Biochemist: The target is a bacterial 4-oxalocrotonate tautomerase domain-containing protein.

Target sequence: MPMIDVEAARGTFADPSTLAQALAEAVMTIEQVPNIPMFRKNTAAFVHTVDAVSTVDGDSNDVRVQVLTNAGALDRDKQLAVVERLTAIVADAAGDPSLAQRTWVLVTEAPEGGWGLWGHAHNQRRARLGCPRRDRTPPGRLLHGVGRRAHQEADRRRSRSLLNNPSASPPR

Starting minibinder: NGKVDMTREPLRALPVILAELARKLDRAQRSSKATQRDIDSIQSHMRATRPHMAMFRDYLPKVEAEDAARRARQ

Computed backbone of the complex, before any changes:
Amino acid sequence: MPMIDVEAARGTFADPSTLAQALAEAVMTIEQVPNIPMFRKNTAAFVHTVDAVSTVDGDSNDVRVQVLTNAGALDRDKQLAVVERLTAIVADAAGDPSLAQRTWVLVTEAPEGGWGLWGHAHNQRRARLGCPRRDRTPPGRLLHGVGRRAHQEADRRRSRSLLNNPSASPPR
Amino acid sequence: NGKVDMTREPLRALPVILAELARKLDRAQRSSKATQRDIDSIQSHMRATRPHMAMFRDYLPKVEAEDAARRARQ
Repeated sequence: MPMIDVEAARGTFADPSTLAQALAEAVMTIEQVPNIPMFRKNTAAFVHTVDAVSTVDGDSNDVRVQVLTNAGALDRDKQLAVVERLTAIVADAAGDPSLAQRTWVLVTEAPEGGWGLWGHAHNQRRARLGCPRRDRTPPGRLLHGVGRRAHQEADRRRSRSLLNNPSASPPR
Repeated sequence: NGKVDMTREPLRALPVILAELARKLDRAQRSSKATQRDIDSIQSHMRATRPHMAMFRDYLPKVEAEDAARRARQ
């Protein structure tokens, strides 16, 4: 349920409302959460007009996009897709292709327990919700049924640290 | 009514959706026609969805307390 902030100089976007919706739709599509009202209503973008933008070299009309997510919401491939896609949306919305070279898209995660909705902070037990370690057990759980073509190859890999210590991550 | 309970809707919907995705994944893994991209996409949906079940379960005690208070008022 990401929150998106765009900061830009006055006049950069002719239709900030349409931009905000396009950004929210793009991020939700890339995240691949289910298309239910909870996610649709809680994926949002905010377009801000700022009085000044300056780099070390002085005044600019560069654009900043901040994408704030709950912990573990976007894996690396999804983060790359968000950066690329939101940059393109911003440049298109401004009618200025040069913004593709002057837009920051920054992806950050709220710390564990720092994602709040409706006055309540949520714990994302990312390590527990990630990849279960148990399926790395090497034994031949493979290949018994013909229709279950197993890949005896990779899986066994795993061994050591994995199988037998389900205590996954540090305390939350 | 036509309004969705934003707190309880995910608790009902997400388990059903995850079960559907698990069936899609099983079919794709058994199919000679499915690509690795198809499998990866289904797995990506499941990875995106599972964390939110934990999040909405954290709200369940509050929702239950509100319901109890409402019933007491009628």

Structural biologist: Every structure and outcome here is predicted; none is measured.

Biochemist: Should the binder mutation A48D go into the affinity-maturation round?

Structural biologist: No; it is predicted to undermine binding severely. Ala48, on the binder's second helix, rests against target Val33, and with aspartate the binder cannot be placed reliably. A charge is probably costly to bury beside that hydrophobic side chain. The starting design remains the current lead.

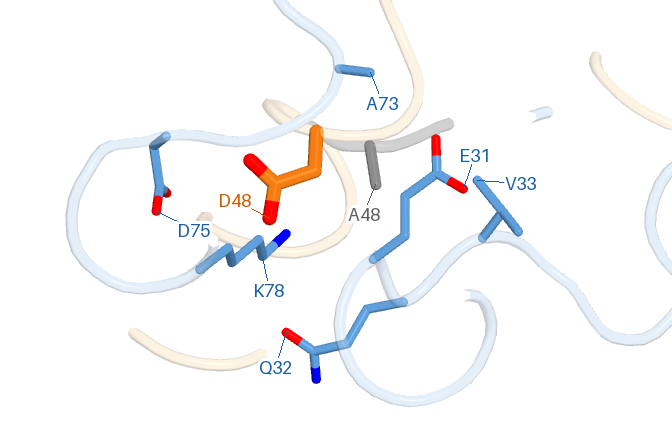
A48D laid onto the starting pose near target Gln32, Val33 and Asp75, with the old side chain gray, the new one orange and target residues blue. The close-ups each come from a single predicted structure, whose polar contacts are dashed; the text counts only contacts that most of the models share.

Biochemist: Does G2E+H52Y make the binder–target association less stable?

Structural biologist: No, the modelled association becomes far more stable. On the first helix, Gly2 has no lasting contact, whereas Glu2 forms a salt bridge with target Lys41. On the second, His52 touches only target Phe39. The larger Tyr52 keeps that contact, reaches target Met1, Glu31, Val33 and Asn70, and hydrogen-bonds to Glu31, Asn70 and the Met1 backbone. The binder also shifts, bringing its Lys3 against target Trp118. Either mutation could contribute, and both enter the current lead.

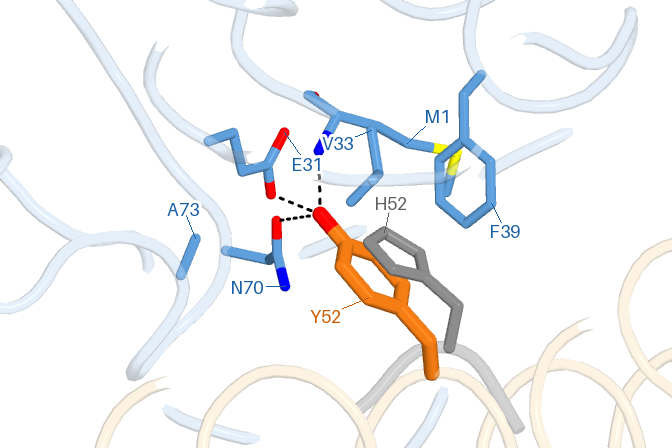
H52Y with target Met1, Glu31, Val33, Phe39 and Asn70.

Biochemist: What is the expected affinity change for the R30L+R37K variant?

Structural biologist: A large decrease, so both arginines stay. Position 30, on the first helix, makes no steady target contact either way. Arg37, on the second, has a salt bridge with target Asp77 that Lys37 lacks, perhaps because lysine is shorter and offers fewer hydrogen bonds. The binder moves, and its Asp58 and Tyr59 lose hydrogen bonds to target His122 and the Trp115 backbone. Neither mutation can be blamed alone.

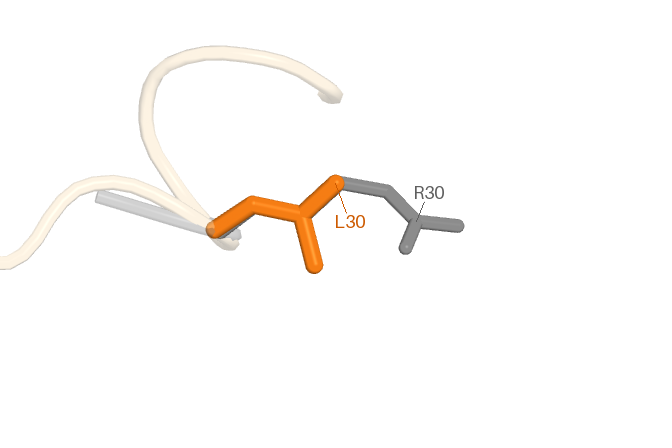
R30L with the earlier binder laid onto the new pose and no target residue near enough to draw.

Biochemist: Will I17L let the binder engage the target more strongly?

Structural biologist: No, far less strongly in the prediction, so Ile17 stays. Both side chains reach from the first helix to target Pro34, so that contact doesn't explain it. Leucine's different branching may reseat the helix: despite gains elsewhere, binder Lys3 and Met6 leave target Trp118, and Met6 also leaves target Met38.

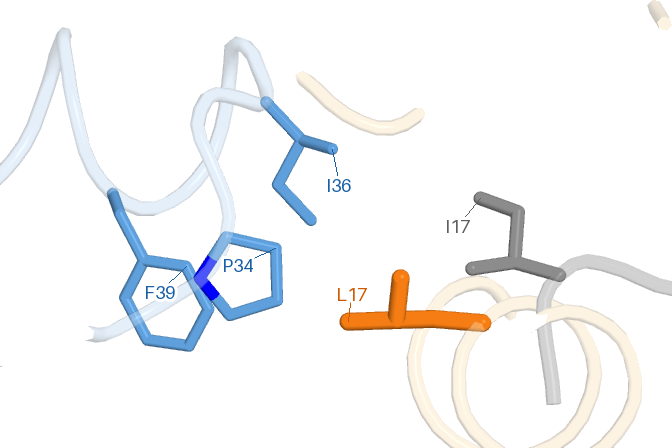
I17L near target Pro34, Ile36 and Phe39, with the earlier binder laid onto the new pose.

Biochemist: Is binding preserved, improved, or reduced following I39V?

Structural biologist: Predicted binding is reduced, and Ile39 is kept. Neither residue at this second-helix position touches the target consistently. Removing a methyl group may alter the binder's own packing, since the pose changes, binder Tyr52 stops nestling against target Glu31, and binder Asp58 loses its hydrogen bond to target His122.

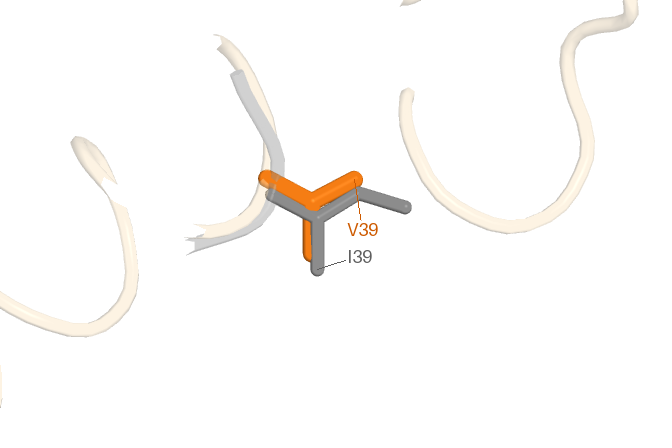
I39V with the earlier binder laid onto the new pose and no target residue within drawing range.

Biochemist: Should L14K+I39F go into the maturation round?

Structural biologist: No; computed binding suffers badly, and no dependable complex emerges. Leu14, on the first helix, lies against target Pro34 and Phe39, a nonpolar patch likely to disfavor lysine's charge. Binder Ile39 has no regular target partner, but a bulky ring there could disturb the fold. The two effects can't be separated.

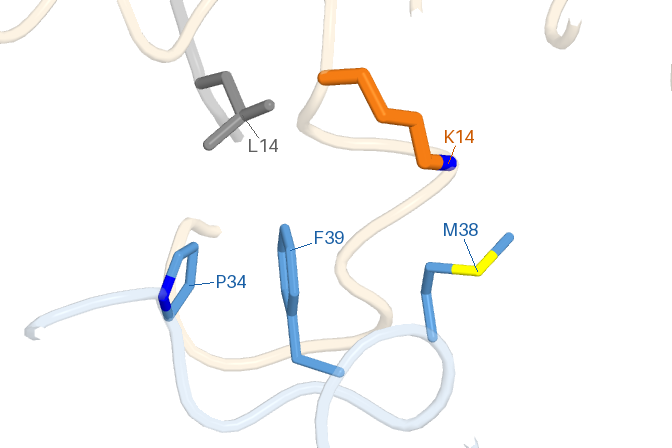
L14K laid onto the earlier pose beside target Pro34, Met38 and Phe39.

Biochemist: Does P10A make the association less stable?

Structural biologist: No, it is predicted to become more stable, and Ala10 joins the current lead. Pro10 touches target Ile36 and Met38. Alanine keeps only Met38, which binder Thr7 now meets too. Proline lacks the backbone hydrogen that helices use for bonding, so the benefit may come from a more regular first helix.

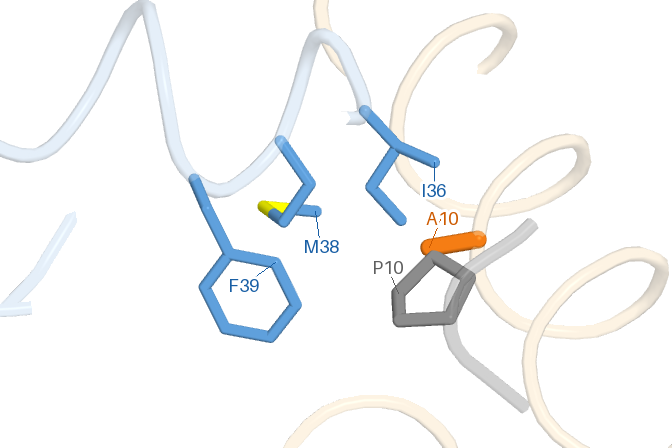
P10A with target Ile36, Met38 and Phe39.

Biochemist: What affinity change is expected for Y59L+K62Q?

Structural biologist: None to speak of, so the current lead stands. On the second helix, Tyr59 contacts target Leu117, His120 and His122, while Leu59, in an altered pose, contacts Trp118 and His120. Gln62 lies against target His120 as Lys62 does and adds a hydrogen bond. The gains and losses may balance.

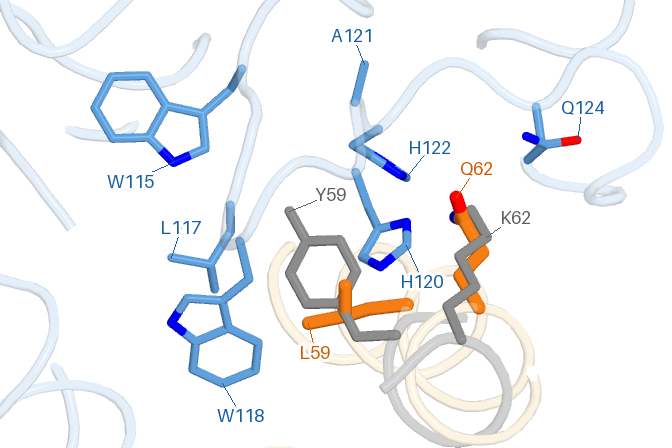
Y59L+K62Q with target Leu117, Trp118, His120 and His122.

Biochemist: Will D58R let the binder engage more strongly?

Structural biologist: No, about as strongly, as modelled. Asp58, on the second helix, hydrogen-bonds to target His122, whereas arginine leans on target Ala127. Binder Tyr59 gains contact with target Trp118 and hydrogen bonds to the Leu117 and His120 backbones, possibly compensating. Asp58 stays.

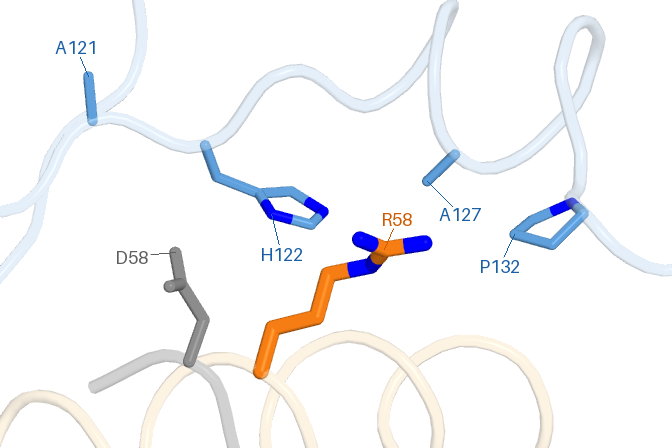
D58R with target His122 and Ala127.

Biochemist: Is binding preserved, improved, or reduced with S41H?

Structural biologist: Preserved, by prediction. The binder shifts, but serine and histidine both hydrogen-bond from the second helix to target Gln32. The ring apparently adds little, and Ser41 remains.

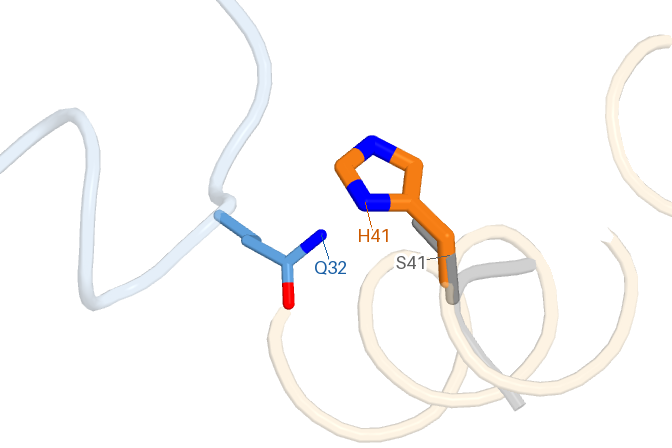
S41H with target Gln32.

Biochemist: Should P51N+Y59L go into the maturation round?

Structural biologist: Yes; it is predicted to boost binding and becomes the current lead. Pro51 has no persistent target contact, and Asn51 only grazes target Ala71, His122 and Ala127. Leu59 again trades target Leu117 and His122 for Trp118 while keeping His120. As the binder resettles, its Glu9, Leu14 and Ser44 meet target Ile36, Phe39 and Asp75, respectively, while its Ser41 and Ser44 lose hydrogen bonds to target Gln32. Since Y59L+K62Q changes little, removing proline from the second helix may be what helps, but no variant tests P51N alone.

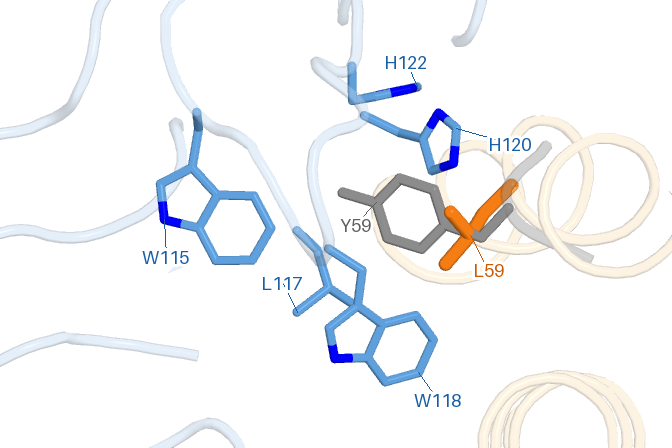
Y59L with target Leu117, Trp118, His120 and His122.

Biochemist: Does M6I+E9Y make the association less stable?

Structural biologist: No, computed stability is about the same. On the first helix, Ile6 covers the same target residues as methionine: Pro37, Met38, Lys41 and Trp118. Tyr9 keeps glutamate's contact with target Ile36 and adds Pro37. That extra contact brings no evident advantage, and neither mutation is kept.

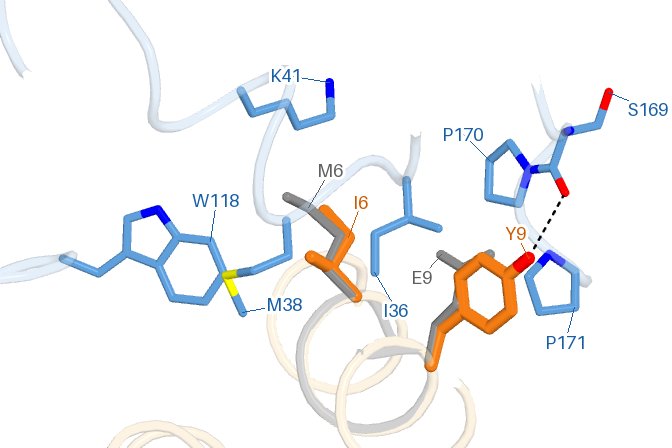
M6I+E9Y near target Ile36, Met38, Lys41 and Trp118, with the earlier binder laid onto the new pose.

Biochemist: What is the expected affinity change for E66K?

Structural biologist: Essentially none. Glu66, late in the second helix, hydrogen-bonds to target His120, while lysine merely brushes His120 and Trp118. That bond probably contributes little, perhaps because water competes for it. Glu66 stays.

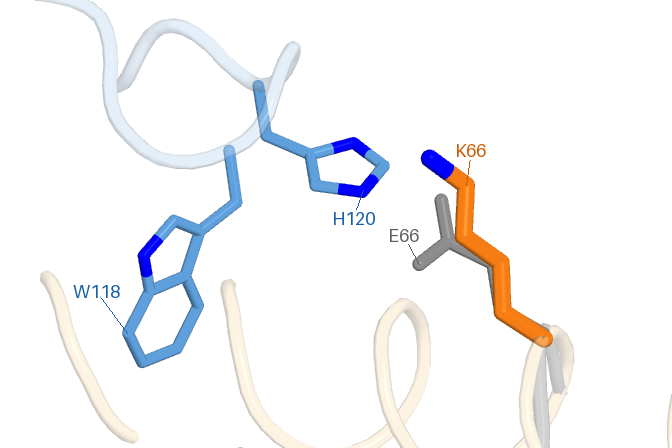
E66K near target Trp118 and His120, with the earlier binder laid onto the new pose.

Biochemist: Will A54Y let the binder engage more strongly?

Structural biologist: No, predicted engagement is about as strong. Ala54, on the second helix, skims target His122, and tyrosine instead lies against target Ala127. So small a partner may bury little of the ring. Ala54 is retained.

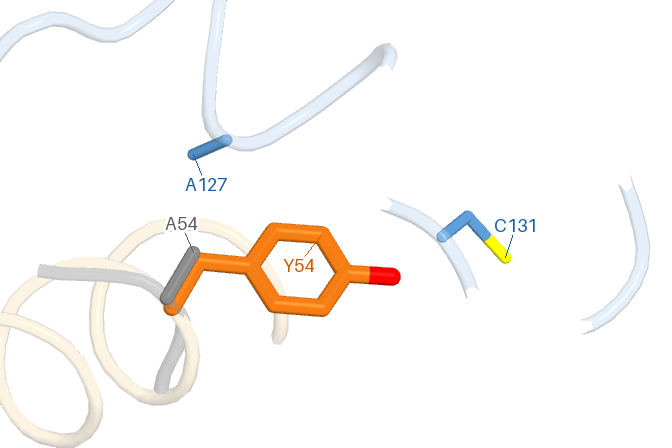
A54Y with target Ala127 and Cys131.

Biochemist: Is binding preserved, improved, or reduced following M55Y?

Structural biologist: Modelled binding is preserved. Met55, on the second helix, contacts target Trp115 and His122. Tyrosine adds target Gly116 and Leu117 and hydrogen-bonds to the Leu117 and His120 backbones. However, the pose changes and binder Met6 loses target Trp118, which may offset those additions. Met55 stays.

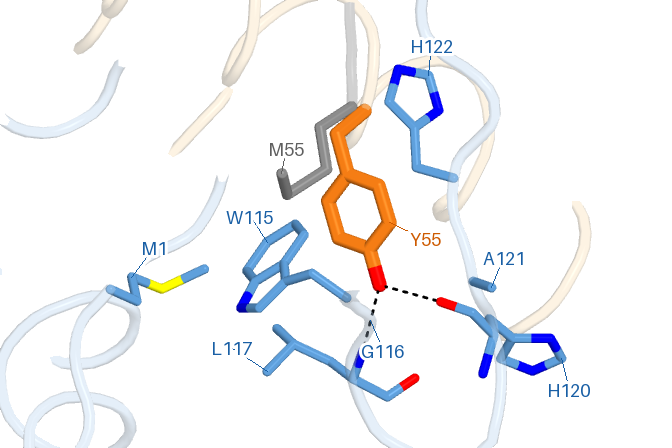
M55Y with target Trp115, Gly116, Leu117, His120 and His122.

Biochemist: Which design is best overall?

Structural biologist: The one carrying G2E+P10A+P51N+H52Y+Y59L. It is predicted to bind far better than the start, with a confidently modelled interface.

Its sequence: NEKVDMTREALRALPVILAELARKLDRAQRSSKATQRDIDSIQSHMRATRNYMAMFRDLLPKVEAEDAARRARQ

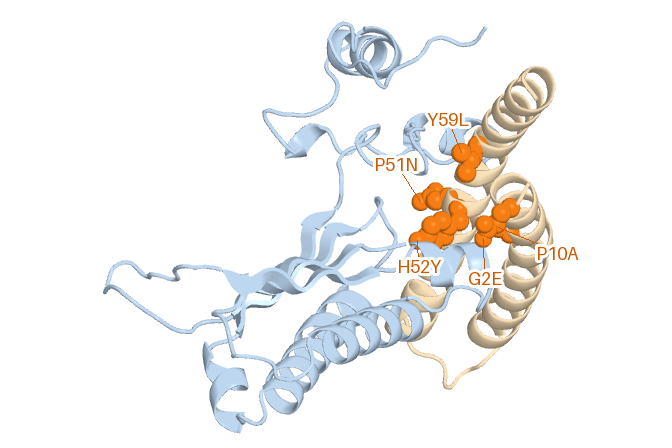
The whole final complex, with the target pale blue, the binder pale orange and side chains that differ from the start as orange spheres.

Biochemist: What does this target want from a binder?

Structural biologist: The predictions favor a largely hydrophobic face built from both helices. On the first, binder Met6, a small Ala10, Leu14 and Ile17 cover target Pro34, Pro37, Met38 and Phe39. On the second, Tyr52 supplies a ring against target Val33 and Phe39, plus hydrogen bonds to Met1, Glu31 and Asn70. Beside it, binder Phe56 meets target Met1, Met38 and Phe39, while binder Met55 and Leu59 cover target Trp115, Trp118, His120 and His122. The favored design also pairs its Glu2 and Arg37 with target Lys41 and Asp77, though neither salt bridge is tested alone.

Binder positions 6, 9, 41, 54, 55, 58, 62 and 66 tolerate the substitutions tried, with no predicted gain even where contacts are added. The predictions favor replacing the helical prolines at 10 and, less certainly, 51, and keeping isoleucine at 17 and 39, where even conservative changes are costly. They argue against aspartate at 48 and probably lysine at 14, both of which put charge against nonpolar parts of the target.